# A minibinder at the paired tyrosines of a B12-binding domain

One tyrosine, the second of an adjacent pair, stood at the centre of this site on a cobalamin B12-binding domain protein from Pseudobacteroides, with several helices of a 69-residue minibinder gathered around it. All structures, and every gain, loss or tie described here, were computed rather than measured.

Target sequence: MNKFYEEFLKHLENEERYACLDYAVSKLSTGELDVVTLYEEIVGPALNSIECNLEDKSLCIWREHVRSSIVRTVIENCYTYVIKEQAEKRIREAAGIAVVICPDGEYHEIGARIVADFFTICGFDTTFVGSSTPKEEFINILEYLKPDFIAVSVTNYYNLVSAHKTIKDIRTRYKGNLKILAGGNAFSKNPNAYKEMGADKYVRTFDEIRDYIGGGR

Starting binder: MSKIREKLLDELRSFLKKNGVDDDLIKEIISNLDKLYEDDEDLKWFIQYFPPYDPDDFLDDYNFFFFKQ

That tyrosine was Y158, and its neighbour Y157. Beside them lay a largely nonpolar patch formed by L160, V161, H164 and M197. Residues numbered above 100 belong to the target, and the rest to the binder unless stated otherwise. Each trial altered the working design, the best so far, and was compared with it.

## The rim and the tyrosine pair

The first trial was D42E/Y53W. D42 had touched V161 and formed a salt bridge with K165, while Y53 rested on K189. The pair was predicted to weaken binding and was dropped. No reliable pose emerged, so neither enlarged side chain could be singled out.

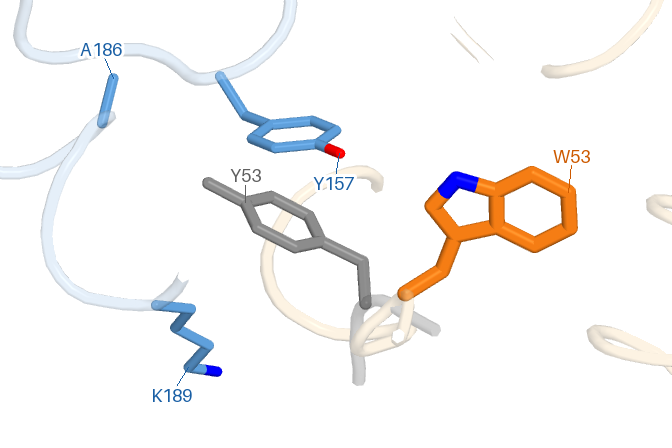
Y53W near target Y157, A186 and K189, with the old side chain gray, the new one orange and target residues blue. Throughout, dashed lines are the polar contacts of just the one model drawn; the text goes by what most predictions agree on, which may be fewer bonds.

F58Y added a hydroxyl to a ring that packed against Y158, whose residue also took a hydrogen bond from the F58 backbone. It seemed to leave predicted affinity lower. The complex could not be modelled with confidence, but a polar tip may have been costly to accommodate here.

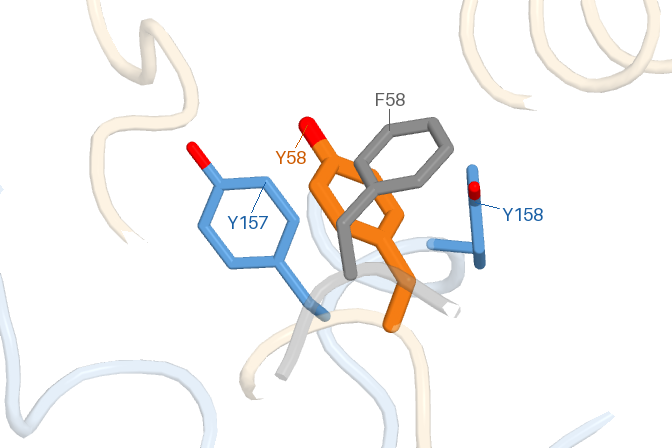
F58Y beside target Y157 and Y158.

P52S replaced a helix 3 proline that had no steady target contact. The prediction was an improvement, and this became the working design. S52 hydrogen-bonded to N190, and Y49 settled against Y157, N190 and A193, although F50 left L160 and A193 and D57 lost its salt bridge with K189. The new bond or a freer backbone may have helped reseat the helix.

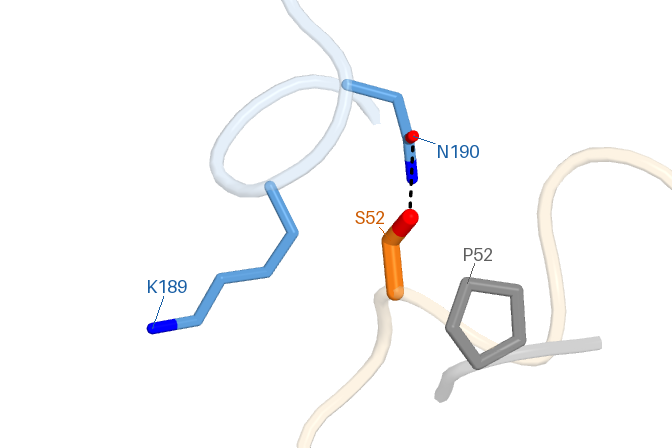
P52S near target K189 and N190.

## The polar edges

In Q48K/K68N, Q48 had only grazed E196, and K68 had no lasting partner. Predicted affinity probably stayed level, and neither swap was kept. K48 formed a salt bridge with E196, while N68 hydrogen-bonded to the target's H65 and, through its backbone, to Y107, against which it also packed. Such peripheral bonds may barely repay the water they displace.

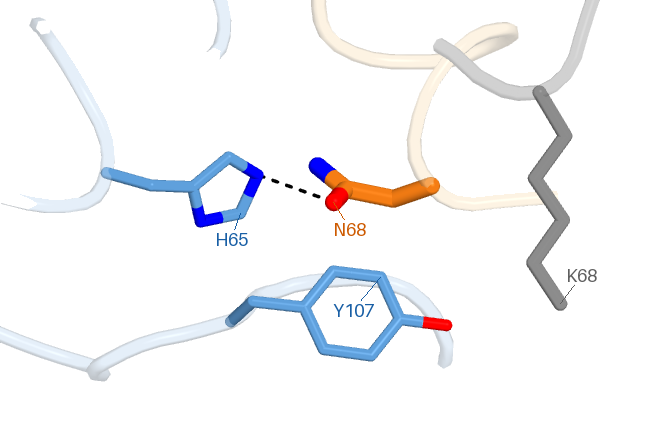
K68N near target H65 and Y107, with the old binder laid onto the new pose.

K68N was then tried alone at that unengaged tail position. It had no appreciable predicted effect on binding and was set aside. N68 again bonded to the target's H65, apparently for little return.

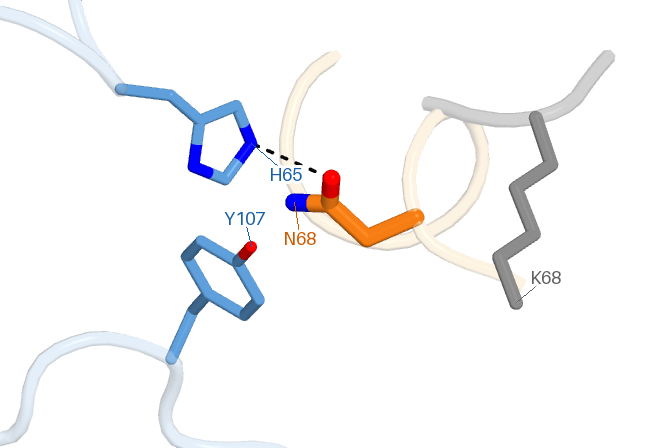
K68N beside target H65 and Y107, with the old binder superimposed on the new pose.

## The aromatic centre and helix 4

F46E put a carboxylate in place of a ring that lay against Y157, Y158 and V161. Affinity appeared lower in the model. E46 kept the backbone hydrogen bond to Y157 but no longer packed on it, and bonds from Y37 to Y158 and Y49 to N190 disappeared. A charge was probably ill suited to this sheltered spot.

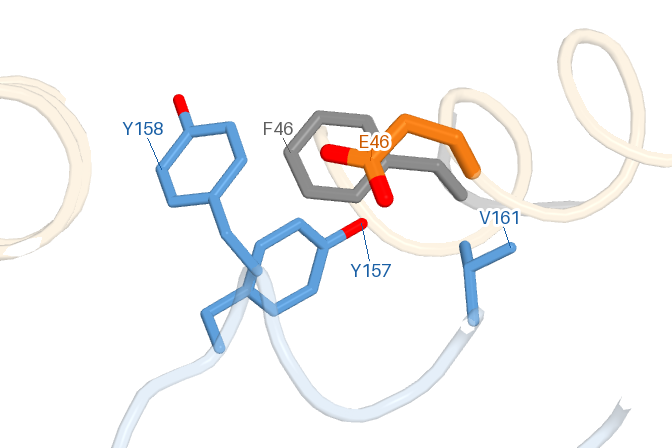
F46E among target Y157, Y158 and V161.

F58Y returned on the S52 background, where F58 touched both tyrosines. The prediction was a decline, and phenylalanine stayed. Again there was no trustworthy pose, which suggested that the hydroxyl was unwelcome on either background.

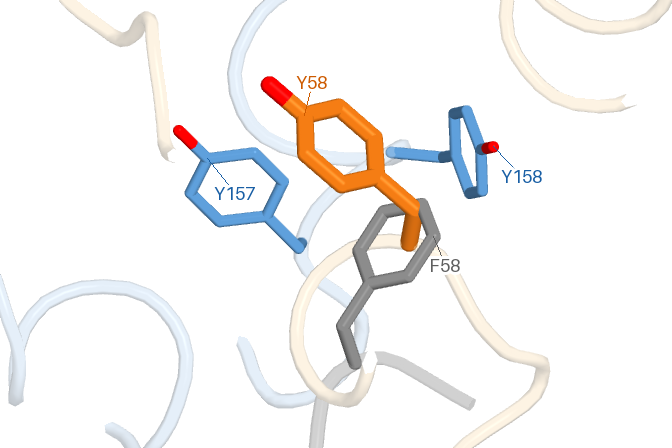
F58Y next to target Y157 and Y158.

F64D/F65K exchanged two rings on helix 4 for charged residues. F64 had rested on the target's I61 and E64, and F65 on Y158 and N159. Predicted affinity probably rose above that of the working design, and both swaps were carried forward. D64 packed on H108 and hydrogen-bonded to it and to N156, while K65 lay along Y158 and bonded to N159. Polar partners seemed to suit this edge, though neither swap was tested alone.

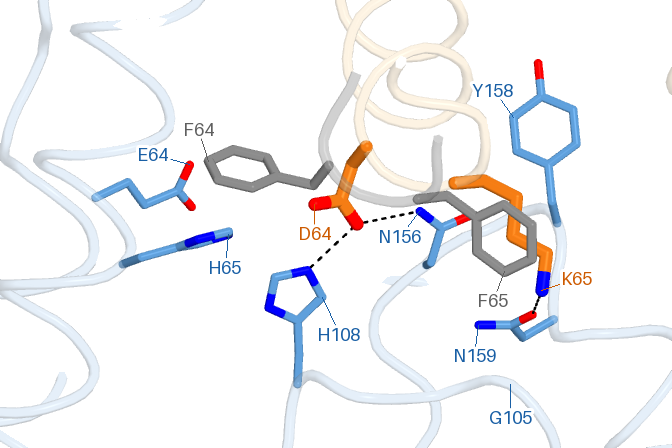
F64D/F65K near target E64, H65, H108, N156, Y158 and N159.

## The nonpolar patch

W45F/Y62H/K68N altered the tryptophan covering L160, V161, H164 and M197, a tyrosine resting on Y158, and the free tail lysine. Together they were predicted to weaken binding greatly and were discarded. Without a dependable pose, contacts could not explain the loss.

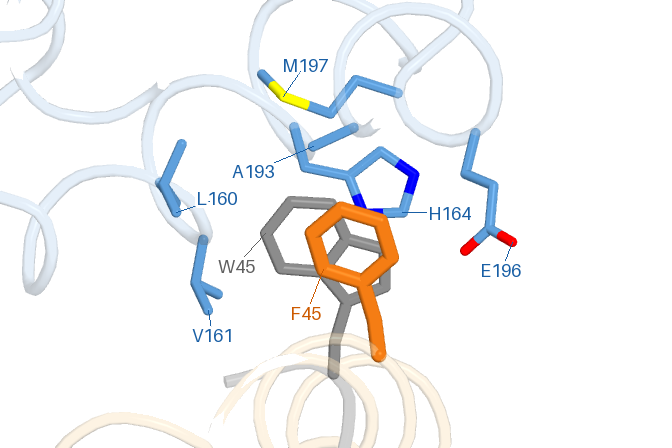
W45F at target L160, V161, H164 and M197.

W45F alone tested the ring over that same patch. It seemed to leave predicted affinity where it was, so tryptophan remained. F45 reached the same residues, and K68 gained a salt bridge with the target's E64. The smaller ring apparently sufficed, which cast suspicion on Y62H, or on the combination, in the previous trial.

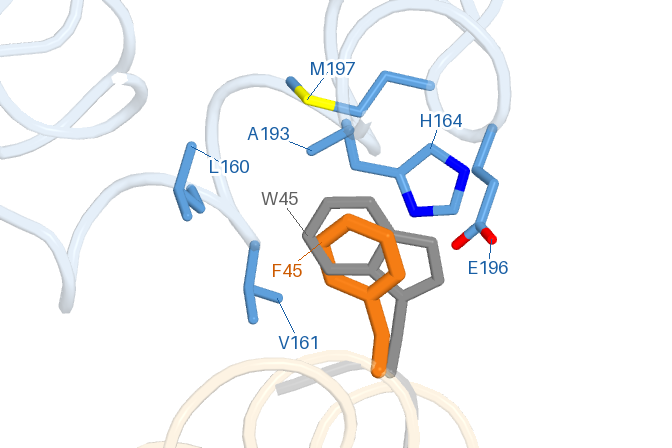
W45F facing target L160, V161, H164 and M197.

## The loop and the contacts around Y157

In S52V/Y53L/Y62F, S52 had by now only brushed K189 and N190. Y53 packed on Y157, A186 and K189 and bonded to the A186 backbone, and Y62 touched Y158. The computed result was a decline, and the swaps were dropped. V52 met N190 and F62 retained Y158, but L53 kept only Y157. Losing the tyrosine's reach and hydroxyl was one plausible cause.

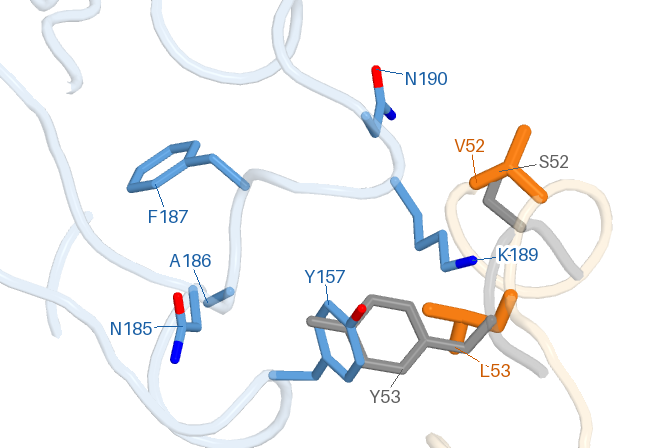
S52V and Y53L near target Y157, A186, K189 and N190.

F58G removed the side chain that lay against both tyrosines. Predicted affinity probably sank far below that of the working design. No credible pose remained; glycine presumably left a cavity and may also have loosened helix 4.

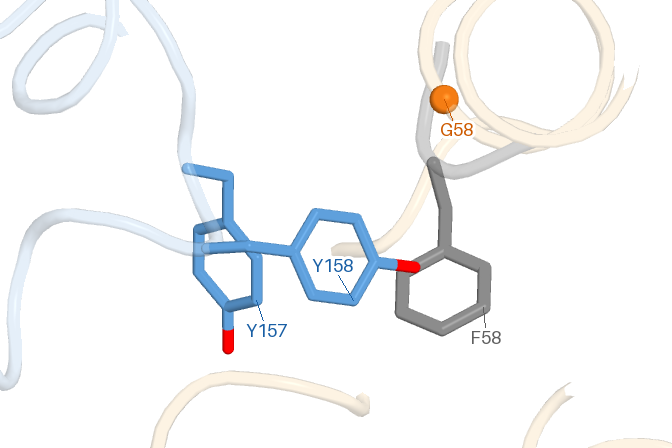
F58G beside target Y157 and Y158, with the variant laid onto the earlier pose.

D42V/F46L/Y53N changed the salt-bridge partner of K165, the ring against Y157, Y158 and V161, and the loop tyrosine reaching A186 and K189. The set was predicted to weaken binding severely and was rejected. The model found no convincing pose, and the cost could not be divided among the swaps.

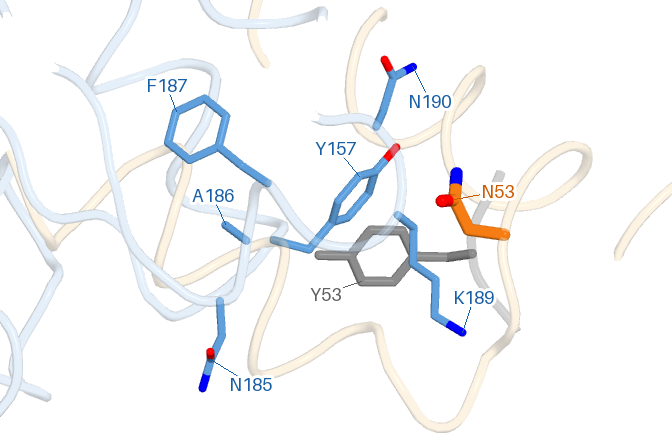
Y53N near target Y157, A186 and K189, with the variant laid onto the earlier pose.

## Helix 3 and its neighbours

W45F/N63Y/K68N combined the swap over the nonpolar patch with two at positions lacking steady contacts. It seemed to leave predicted affinity higher, and all three entered the working design. F45 covered the patch and also touched E196, Y63 just grazed the target's K57, and N68 bonded to the target's H65. These contacts did not readily explain the gain. W45F and K68N had each been neutral, but N63Y was never isolated, so the credit belonged to the set.

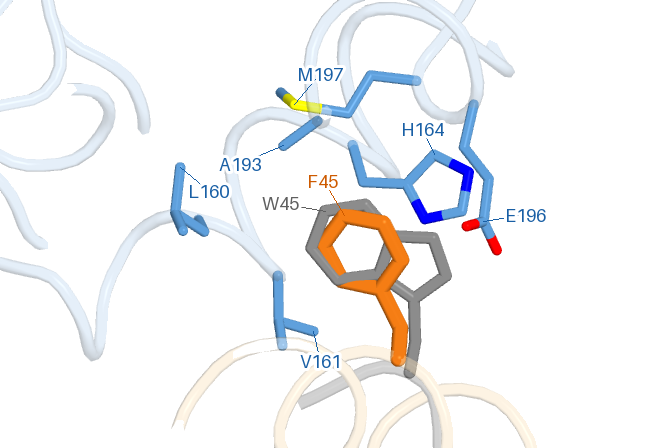
W45F against target L160, V161, H164, E196 and M197.

F46H/F58Y/Y62H made three rings more polar. F46 and F58 had packed on both tyrosines, and Y62 on Y158. The prediction was a decline, and none was kept. The new rings held the same packing partners and Y58 hydrogen-bonded to Y158, though D42 lost its packing on K165. Burying polar atoms may have carried a cost that the similar contacts concealed.

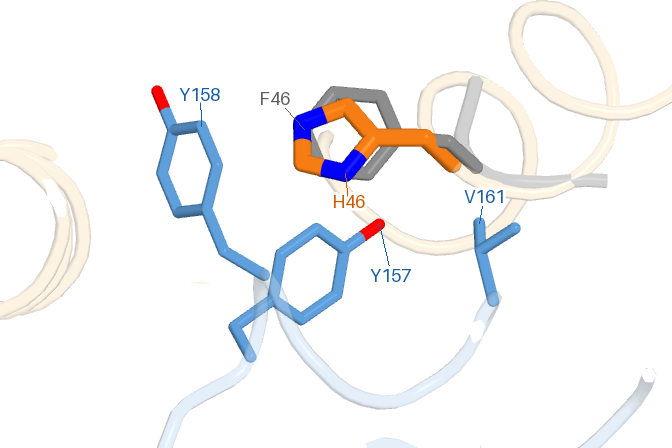
F46H beside target Y157, Y158 and V161.

F45N placed a small amide where phenylalanine spanned the patch and E196. Predicted affinity probably fell far below that of the working design. N45 scarcely reached V161 and H164, while Y49 shifted toward L160 and lost its hydrogen bond to E196. Asparagine was likely too short and too polar to cover this surface.

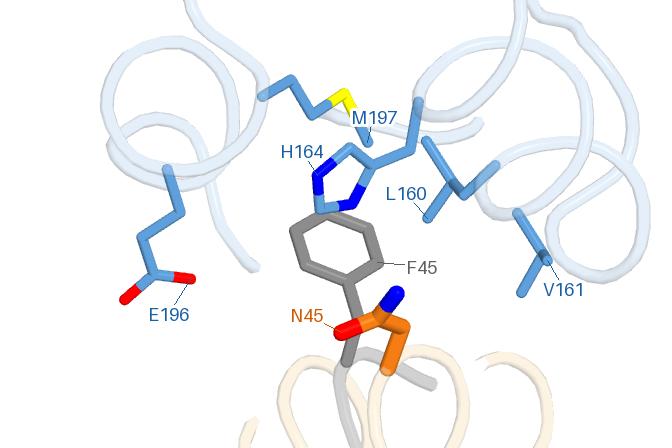
F45N at target L160, V161, H164, E196 and M197.

In F46H/F50L/Y62H, F46 had touched both tyrosines, F50 Y157, and Y62 Y158. The combination was predicted to weaken binding sharply and was discarded. Both histidines kept their contacts, but L50 retained only its backbone bond to Y157, and the F58 backbone bond to Y158 vanished. A thinner, more polar enclosure of the tyrosines was a likely cause.

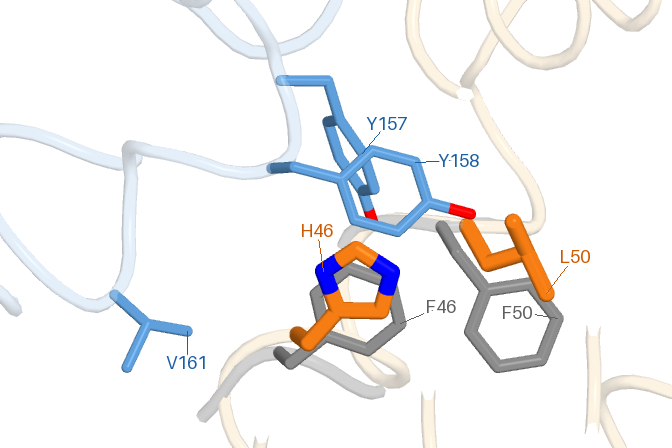
F46H/F50L near target Y157, Y158 and V161.

L33M/F45H changed a helix 2 leucine touching Y158 and the phenylalanine over the patch. It seemed to leave predicted affinity much lower, and the working design stood. M33 still met Y158, but H45 packed only on H164, and Q48 and Y49 lost their bonds to E196. The retreat resembled that of N45, suggesting that a polar ring served this patch poorly too.

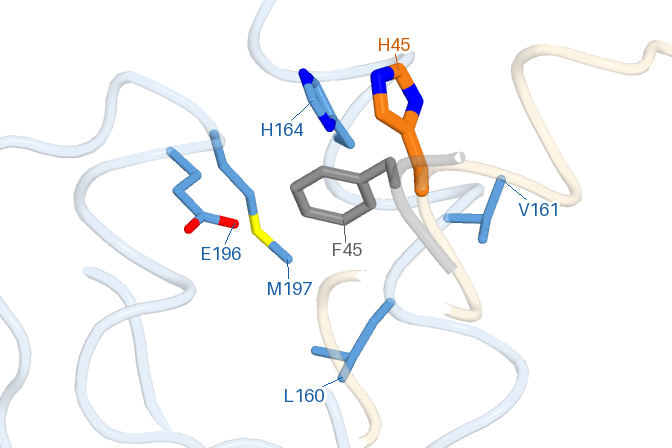
F45H at target L160, V161, H164, E196 and M197.

## The interface as a whole

The best design carried W45F, P52S, N63Y, F64D, F65K and K68N. Its interface was modelled with confidence, and it was predicted to bind far better than the starting binder.

Final binder: MSKIREKLLDELRSFLKKNGVDDDLIKEIISNLDKLYEDDEDLKFFIQYFPSYDPDDFLDDYYDKFFNQ

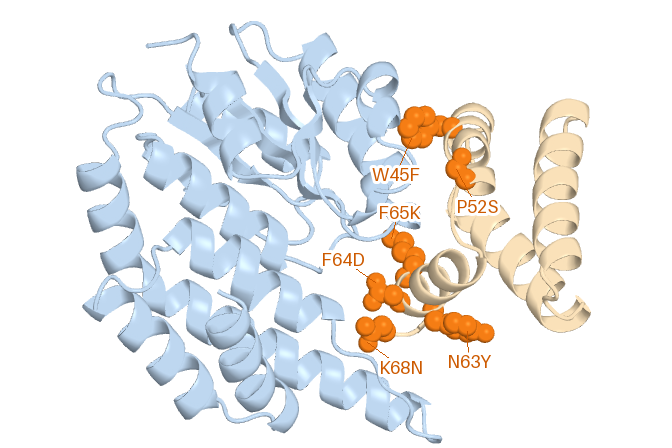
The final complex, with the target pale blue, the binder pale orange and side chains that differ from the start as orange spheres.

The predictions favored a nonpolar, aromatic enclosure for Y157 and Y158, with phenylalanine at binder positions 46 and 58, and tryptophan or phenylalanine at 45 over the neighbouring patch. F50, Y53 and Y62 also seemed worth keeping, although they were only changed alongside other residues. L33, Y37, Y49 and D61 contributed contacts but went untested.

At the edges, the predictions favored polar residues: serine over proline at 52, and aspartate at 64 together with lysine at 65, facing H108, N156 and N159. The D42 salt bridge with K165 persisted, whereas added polar contacts from 48 and 68 brought no clear benefit by themselves. The changes most disfavored were a small or polar residue at 45, a charge at 46, a hydroxyl or a missing ring at 58, and combinations that put histidine against the tyrosine pair.